The target was a BFN domain-containing protein from Clostridia: MIQMVVDKVGLDAESEQAIVLLKDVRGTTMLPIWVGPAEATAIALSIQGMKASRPLTCDLLKEIVDRLEAKVVMVLVTELKEQTYYATLVLGPPGGDNVEVDCRPSDGIALALRADAPIYVSEAVLAEAGVPSDQDSAGPIH

The starting design was a 68-residue minibinder: QRLLLFLFLLLLIYGNVELFDALMRRYLGDDDDDDDAEVTYEGATFYRKGDYRYIQYGNVIVFRRRKQ

In silico complex, binder last:
Amino acid sequence: MIQMVVDKVGLDAESEQAIVLLKDVRGTTMLPIWVGPAEATAIALSIQGMKASRPLTCDLLKEIVDRLEAKVVMVLVTELKEQTYYATLVLGPPGGDNVEVDCRPSDGIALALRADAPIYVSEAVLAEAGVPSDQDSAGPIH
Amino acid sequence: QRLLLFLFLLLLIYGNVELFDALMRRYLGDDDDDDDAEVTYEGATFYRKGDYRYIQYGNVIVFRRRKQ
């Protein structure tokens, strides 16, 4: 597992497709993940230090976790299968073992940012979909 | 000025093509496709490069493919 941070978020104004660009904290590897526009907005607000006037779904999720006295331990992007990324949200309830919850990477990332939790990507996913951070990287954002 | 930031947030939330095009015309110009171009105004960067036009505020980017 390689620790990643959110580098950039891009939104296509026309198609409502969005991309989250993760970068390796120790190297020059990037991972582009296509996400829904609502989830991209939630991530974008976090990285800009902004809040919506009403809580978004991920803000509500964070509040629910907090009210149950659990913590967000980490988010793991574990698998890329048939062009779909799979992620695991790891939660730590009080007085118990960690709990793993299947999630979309976009939802996991949005929650991790709100909880200041680390994001990890498997080496297999990076080997399959990782790109160098140079100027000739594919897609609209580099 | 707070107006440009509010317009960027509206663009981010709603993905409005007309607003995107209006901001690009206002700050970067229209119908000049020959070269890359870039203008920065009040923390926002308006640029075109390759097949795309961009409005960037910090690490958040709204983009649209250039007309053919």
């Amino acid at each position: 597992m390689i620790q990643m941070v959110v580098d950039k978020v891009g939104l296509d104004a026309e198609s409502e497709q969005a991309i989250v660009l993760l970068k390796d904290v120790r190297g020059t590897t990037m991972l582009p993940i296509w996400v829904g526009p609502a989830e991209a907005t939630a991530i974008a607000l976090s990285i800009q230090g902004m809040k919506a006037s009403r809580p978004l779904t991920c803000d509500l999720l964070k509040e629910i976790v907090d009210r149950l006295e659990a913590k967000v331990v980490m988010v793991l992007v574990t698998e890329l299968k048939e062009q779909t990324y799979y992620a695991t949200l790891v939660l730590g309830p009080p007085g118990g073992d960690n709990v793993e919850v299947d999630c979309r990477p976009s939802d996991g990332i949005a929650l991790a940012l709100r909880a200041d939790a680390p994001i990890y990507v498997s080496e297999a996913v990076l080997a399959e979909a990782g790109v160098p951070s140079d100027q000739d990287s594919a897609g609209p954002i580099h | 000025q707070r107006l440009l930031l509010f317009l960027f947030l509206l663009l981010l939330i709603y993905g409005n093509v007309e607003l995107f095009d209006a901001l690009m015309r206002r700050y970067l110009g229209d119908d000049d496709d020959d070269d890359d171009a870039e203008v920065t105004y009040e923390g926002a960067t308006f640029y075109r490069k390759g097949d795309y036009r961009y409005i960037q505020y910090g690490n958040v980017i709204v983009f649209r493919r250039r007309k053919q």

The site centred on a target strand running from Asp7 to Asp12, which paired with the binder's fourth strand. Around it lay the target's loop residues Ala13, Glu14, Met50, Pro140 and Ile141, and a helical face bearing Ala44, Ile47 and Gln48. All structures were computed, and every binding change reflected a model's assessment of the interface rather than a measurement. Each step was compared with the baseline, the best design up to that point.

## Step 1: binder Asn59

As a result of p.Asn59Arg, predicted affinity fell sharply. This loop asparagine had hydrogen-bonded to the target's Asp7 backbone, rested against Lys8 and paired backbones with Val9. The variant could not be placed reliably, perhaps because a long, positive side chain suited neither the space nor the neighbouring lysine.

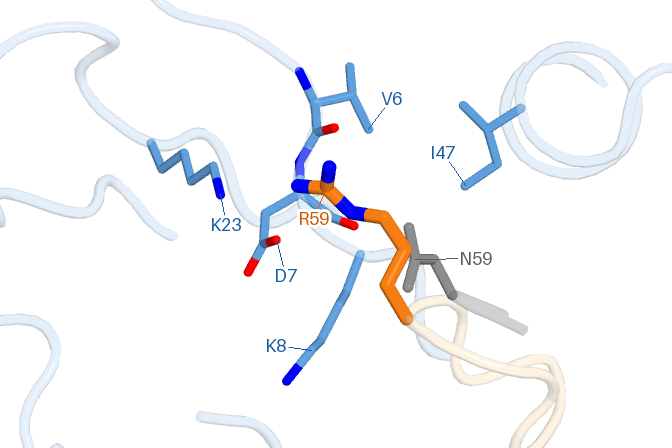
The p.Asn59Arg variant laid onto the earlier pose, with the old side chain gray, the new one orange, and target residues including Asp7, Lys8 and Ile47 blue. Here and below, any dashes link polar atoms that lie close in one sampled model; only those that persist from model to model count as bonds in the text.

## Step 2: binder Asn16

What p.Asn16Asp did to modelled binding was reduce it. Neither loop residue contacted the target steadily, but binder Tyr54 lost its hydrogen bond to target Pro140, and binder Arg64 its packing against target Glu14. The added charge presumably acted indirectly.

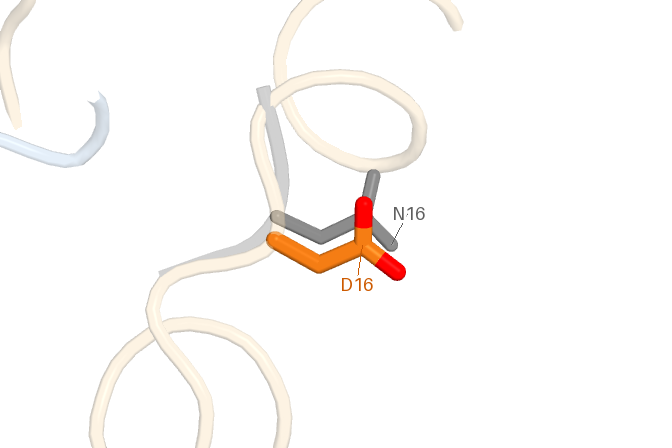
The p.Asn16Asp swap, with no target residue close enough to draw.

## Step 3: binder Gly58 and Ile61

The variant combining p.Gly58Ser and p.Ile61Asn was predicted to be a far weaker binder than the baseline. Serine, like glycine, only grazed target Gln48. Asn61 kept the backbone pairing with target Val9 and Leu11 but lost the nonpolar contact with Ile141, while binder Asn59 reached target Ile47. Either that polar substitution or reduced loop flexibility could have been responsible.

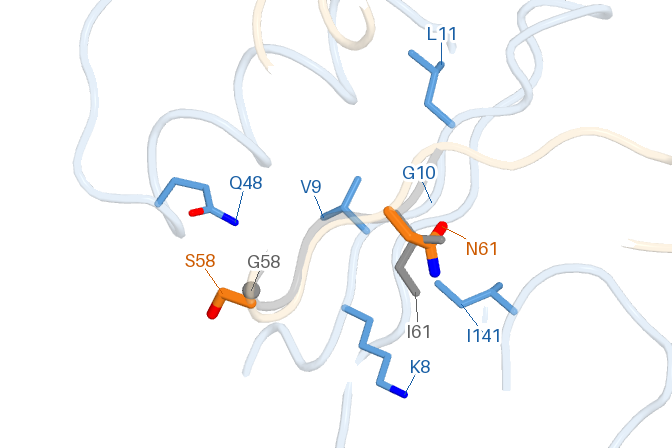
The p.Gly58Ser and p.Ile61Asn swaps near target Val9, Leu11, Gln48 and Ile141.

## Step 4: binder Val60

With p.Val60Ala, affinity was expected to decrease. Valine had reached from the fourth strand to the target's helical Ala44, Ile47 and Gln48, whereas alanine only brushed Val9, Ala44 and Gln48. Binder Asn59 traded target Lys8 for Ile47, and binder Ile61 and Arg64 also lost packing, suggesting that valine's bulk helped seat the whole strand.

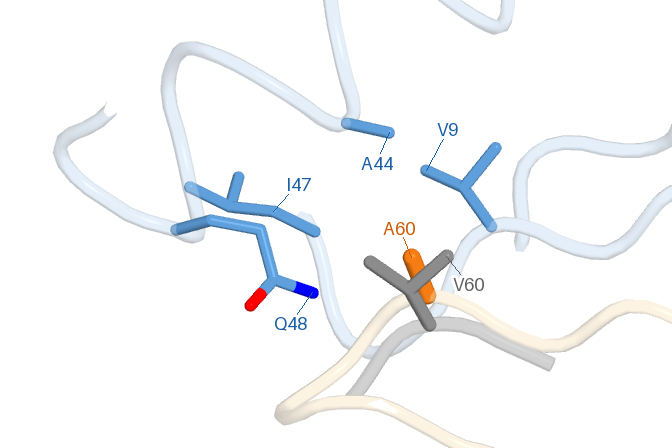
The p.Val60Ala swap beside target Val9, Ala44, Ile47 and Gln48.

## Step 5: binder Phe63

For p.Phe63Val, computed binding was much lower. Phenylalanine had lain against the target's Gly10, Leu11, Asp12, Pro140 and Ile141 while its backbone paired with Leu11 and Ala13. No dependable complex emerged with valine, which was probably too small to bridge the target's strand and C-terminal loop.

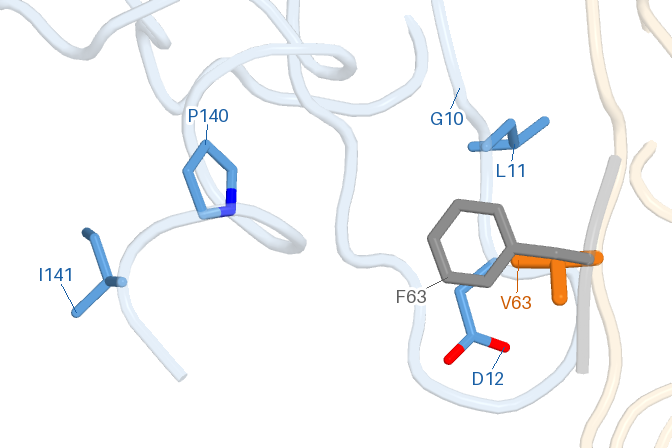
The p.Phe63Val swap among target Gly10, Leu11, Asp12, Pro140 and Ile141.

## Step 6: binder Ile61 and Phe63

The predicted effect of p.Ile61Tyr with p.Phe63Ile was strongly detrimental. The original residues had paired with the target strand and shared its neighbour Ile141; the variant's position was uncertain. An aromatic ring at 61 apparently could not replace the one at 63, though tyrosine's own effect was not isolated.

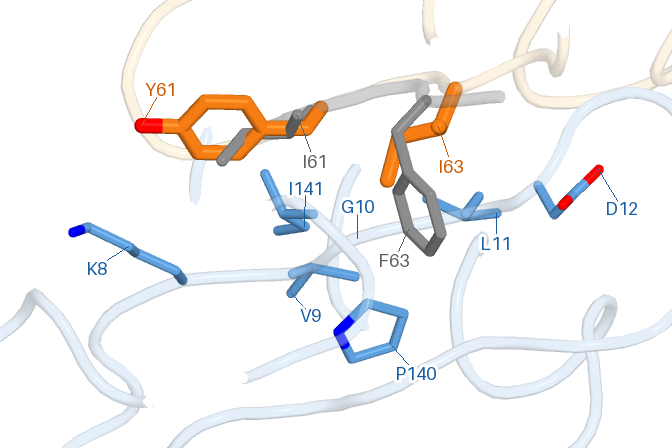
The p.Ile61Tyr and p.Phe63Ile swaps near target Gly10, Leu11, Pro140 and Ile141.

## Step 7: binder Lys49

As a result of p.Lys49Asp, modelled affinity dropped steeply. This second-strand position had no lasting target contact in either form. However, target Pro140 lost its packing with binder Tyr52 and its hydrogen bond from binder Tyr54, so the charge reversal may have unsettled that part of the sheet.

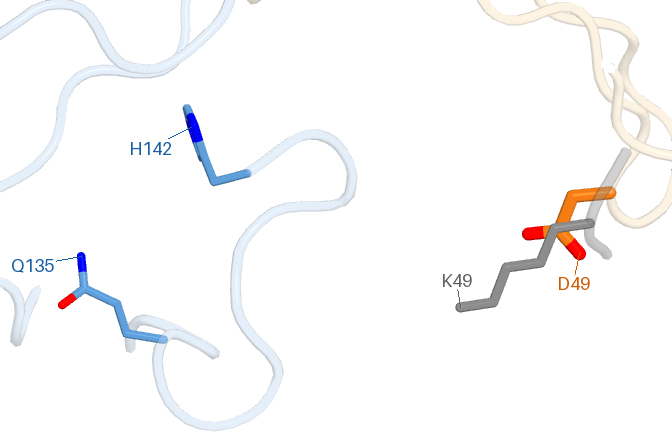
The p.Lys49Asp swap with target Gln135 and His142.

## Step 8: binder Arg64

What p.Arg64Leu did to predicted binding was cut it severely. Arginine had lain along target Glu14 and formed a salt bridge with it. Leucine offered no such charge, a likely reason why the variant found no convincing placement.

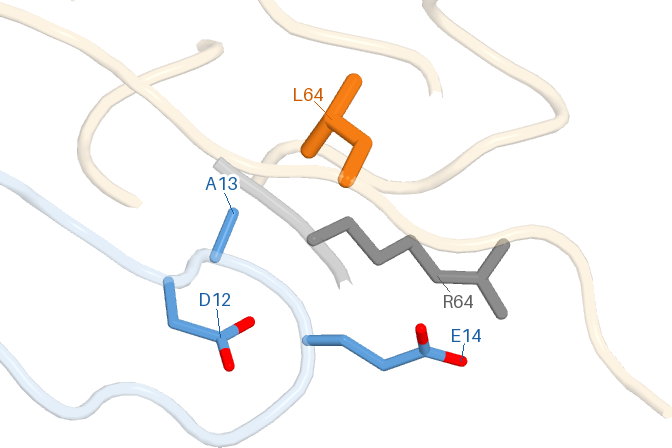
The p.Arg64Leu swap beside target Asp12, Ala13 and Glu14.

## Step 9: binder Val62

The p.Val62Leu variant was modelled as a weaker binder than the baseline. Valine had met target Ala13, whereas the longer leucine met Leu11 instead. A compact, beta-branched residue, which generally favors strands, seemed the better fit.

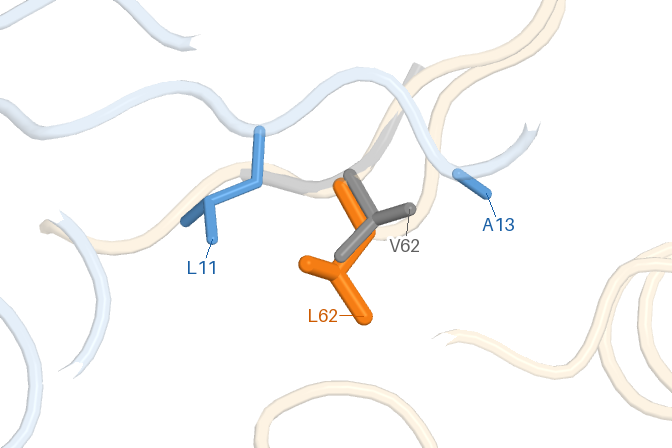
The p.Val62Leu swap with target Leu11 and Ala13.

## Step 10: binder Leu9

With p.Leu9Ala, affinity was expected to stay about the same. Alanine gave up the contact that this first-helix leucine had made with target Met50, which suggested that the contact contributed little.

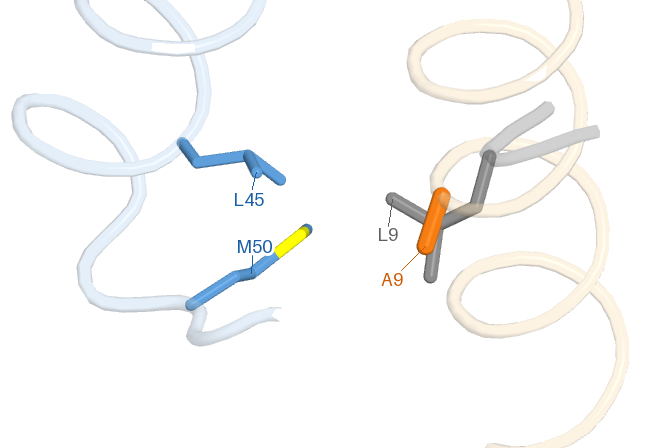
The p.Leu9Ala swap near target Leu45 and Met50.

## Step 11: binder Leu11 and Leu12

For p.Leu11Gln with p.Leu12Phe, computed binding was lower. The binder's Leu11 had skimmed the target's Leu11, and its Leu12 had rested on target Ala44; neither replacement held a contact. Binder Leu3 and Leu7 displaced Leu9 at target Met50, and binder Tyr14 met target Leu11. The first helix had apparently shifted, though neither swap could be singled out.

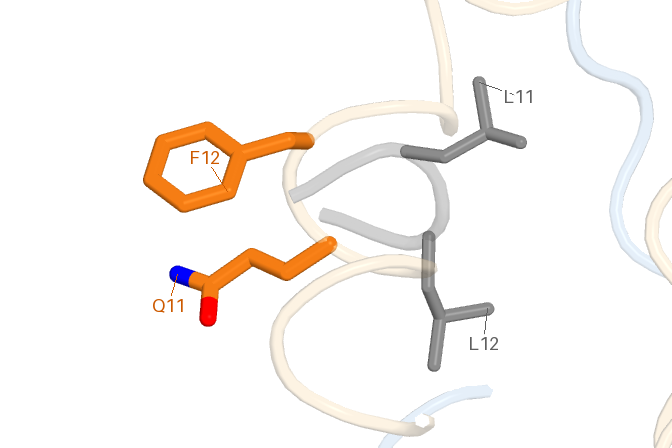
The p.Leu11Gln and p.Leu12Phe swaps, with the old binder laid onto the new pose and no target residue close enough to draw.

## Step 12: binder Leu11

The predicted effect of p.Leu11Tyr was detrimental. Tyrosine lost leucine's faint contact, and binder Leu9, Leu12 and Val17 left target Met50, Ala44 and Glu14, respectively. Binder Phe6, Ile13 and Asn59 instead found target Met50, Leu11 and Ile47. As in step 11, replacing this leucine accompanied a rearrangement, hinting that it helped position the helix.

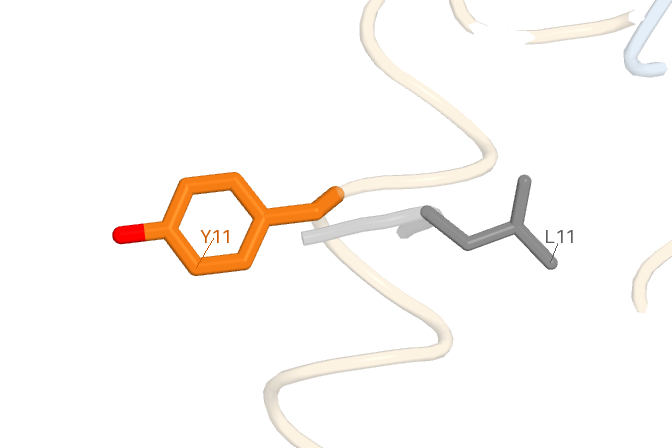
The p.Leu11Tyr swap, with no target residue close enough to draw.

## Step 13: binder Leu9

As a result of p.Leu9Glu, predicted affinity increased, and this variant became the baseline. Glutamate lay against target Met50 as leucine had, which its methylene groups allow. No salt bridge or hydrogen bond appeared at this position, so its contacts did not explain the gain.

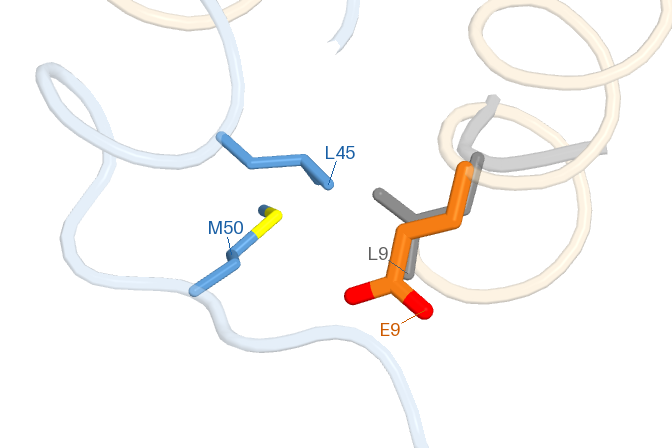
The p.Leu9Glu swap near target Leu45 and Met50.

## Step 14: binder Tyr57 and Ile61

What p.Tyr57Leu and p.Ile61Val together did to modelled binding was reduce it greatly. Third-strand Tyr57 had made a backbone hydrogen bond to target Gln48, and Ile61 had paired with target Val9 and Leu11. No trustworthy complex was obtained. Since backbone bonds do not require particular side chains, the smaller residues may have supported the sheet less well, individually or jointly.

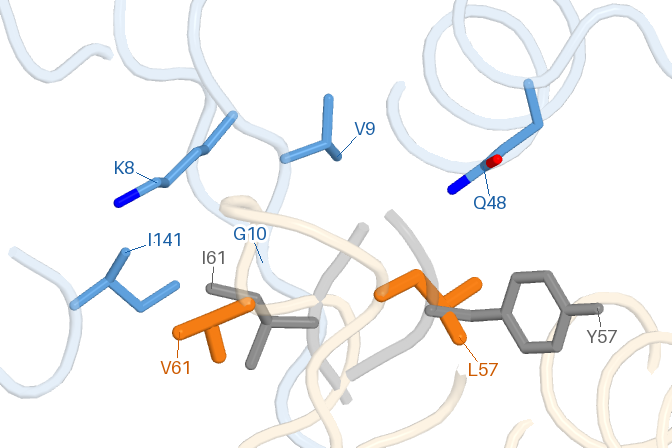
The variant with p.Tyr57Leu and p.Ile61Val laid onto the earlier pose, near target Val9, Gln48 and Ile141.

## Step 15: binder Arg53 and Asn59

The variant carrying p.Arg53Glu and p.Asn59Arg was predicted to be a much weaker binder than the baseline, and its placement was unresolved. Third-strand Arg53 had made no stable target contact, whereas Asn59 had engaged target Asp7, Lys8 and Val9. Arg59 was the likelier cause, having produced a similar result alone in step 1.

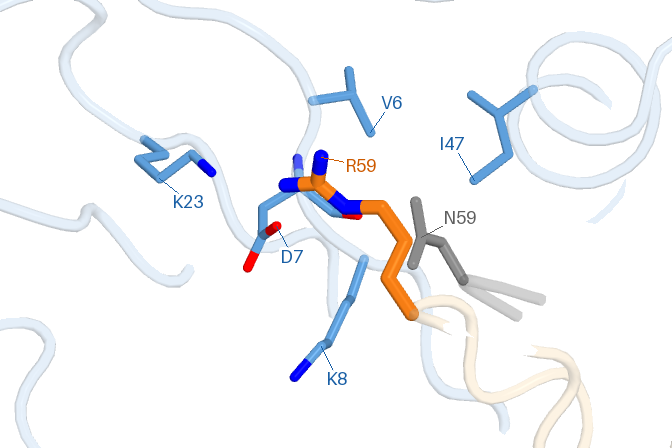
The p.Asn59Arg swap, with the variant laid onto the earlier pose near target Asp7, Lys8 and Ile47.

## Step 16: binder Ile13 and Val17

With p.Ile13Met and p.Val17Pro, affinity was expected to decrease. First-helix Ile13 had grazed target Thr41, and methionine only added a light touch on Leu45. Second-helix Val17 had leaned on target Glu14, whereas proline merely brushed Ala13. That loss, or proline's rigid backbone, was a plausible cause, although the swaps were not separated.

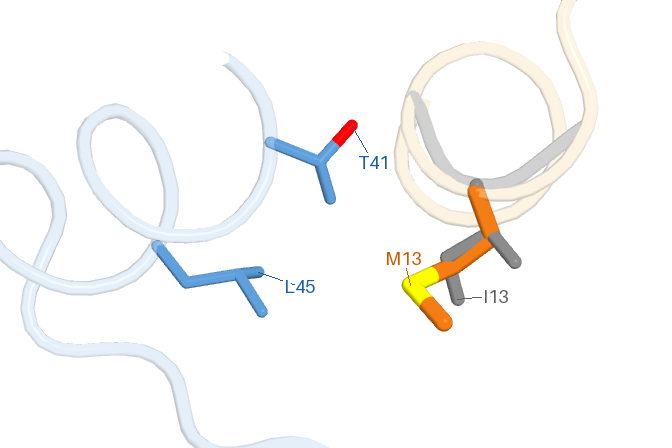
The p.Ile13Met swap beside target Thr41 and Leu45.

## Step 17: binder Leu12 and Arg53

For p.Leu12Val with p.Arg53Glu, computed binding was higher, and both swaps were carried forward. Valine kept the backbone hydrogen bond that Leu12 made to target Thr41 in the baseline. Glu53, like arginine, had no consistent target contact, and binder Leu5 left target Met50. These contacts neither explained the gain nor assigned it to one swap.

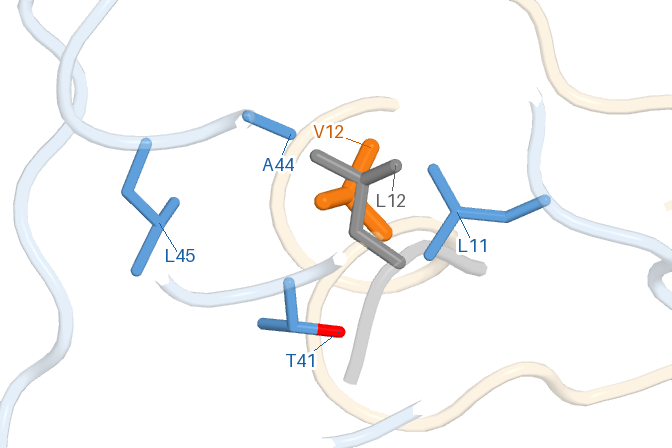
The p.Leu12Val swap near target Leu11, Thr41, Ala44 and Leu45.

## The resulting design

The best design overall carried p.Leu9Glu, p.Leu12Val and p.Arg53Glu: QRLLLFLFELLVIYGNVELFDALMRRYLGDDDDDDDAEVTYEGATFYRKGDYEYIQYGNVIVFRRRKQ

It was predicted to bind far better than the starting design, with a confidently modelled interface. Its first helix placed Phe8 and Glu9 against target Met50, and Ile13 against target Leu45 and Ala52.

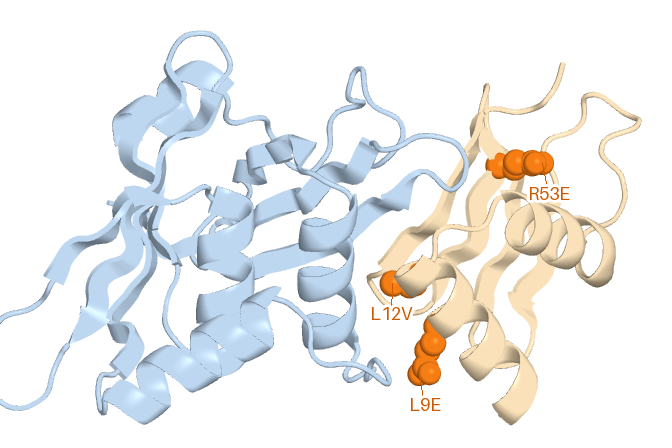
The whole final complex, with the target pale blue, the binder pale orange and side chains that differ from the start as orange spheres.

## What the target wanted

The predictions favored a binder that paired backbones with target Val9, Leu11 and Ala13 through positions 59, 61 and 63. Along that stretch, they preferred compact, polar Asn59 beside target Asp7 and Lys8, branched Val60 against the target helix, and small Val62 against target Ala13. They also favored aromatic Phe63 reaching target Pro140 and Ile141, and positive Arg64 opposite target Glu14. Binder Ile61 appeared worth keeping, although it was never changed alone, as did the binder tyrosines at target Pro140 and Gln48.

Predicted gains came outside this strand, from binder Glu9 and from Val12 combined with Glu53. The models argued against arginine at binder position 59, shrinking 60 or 63, lengthening 62, removing the charge at 64 and replacing Leu11. They also disfavored aspartate at binder positions 16 and 49, even though neither held a steady contact with the target.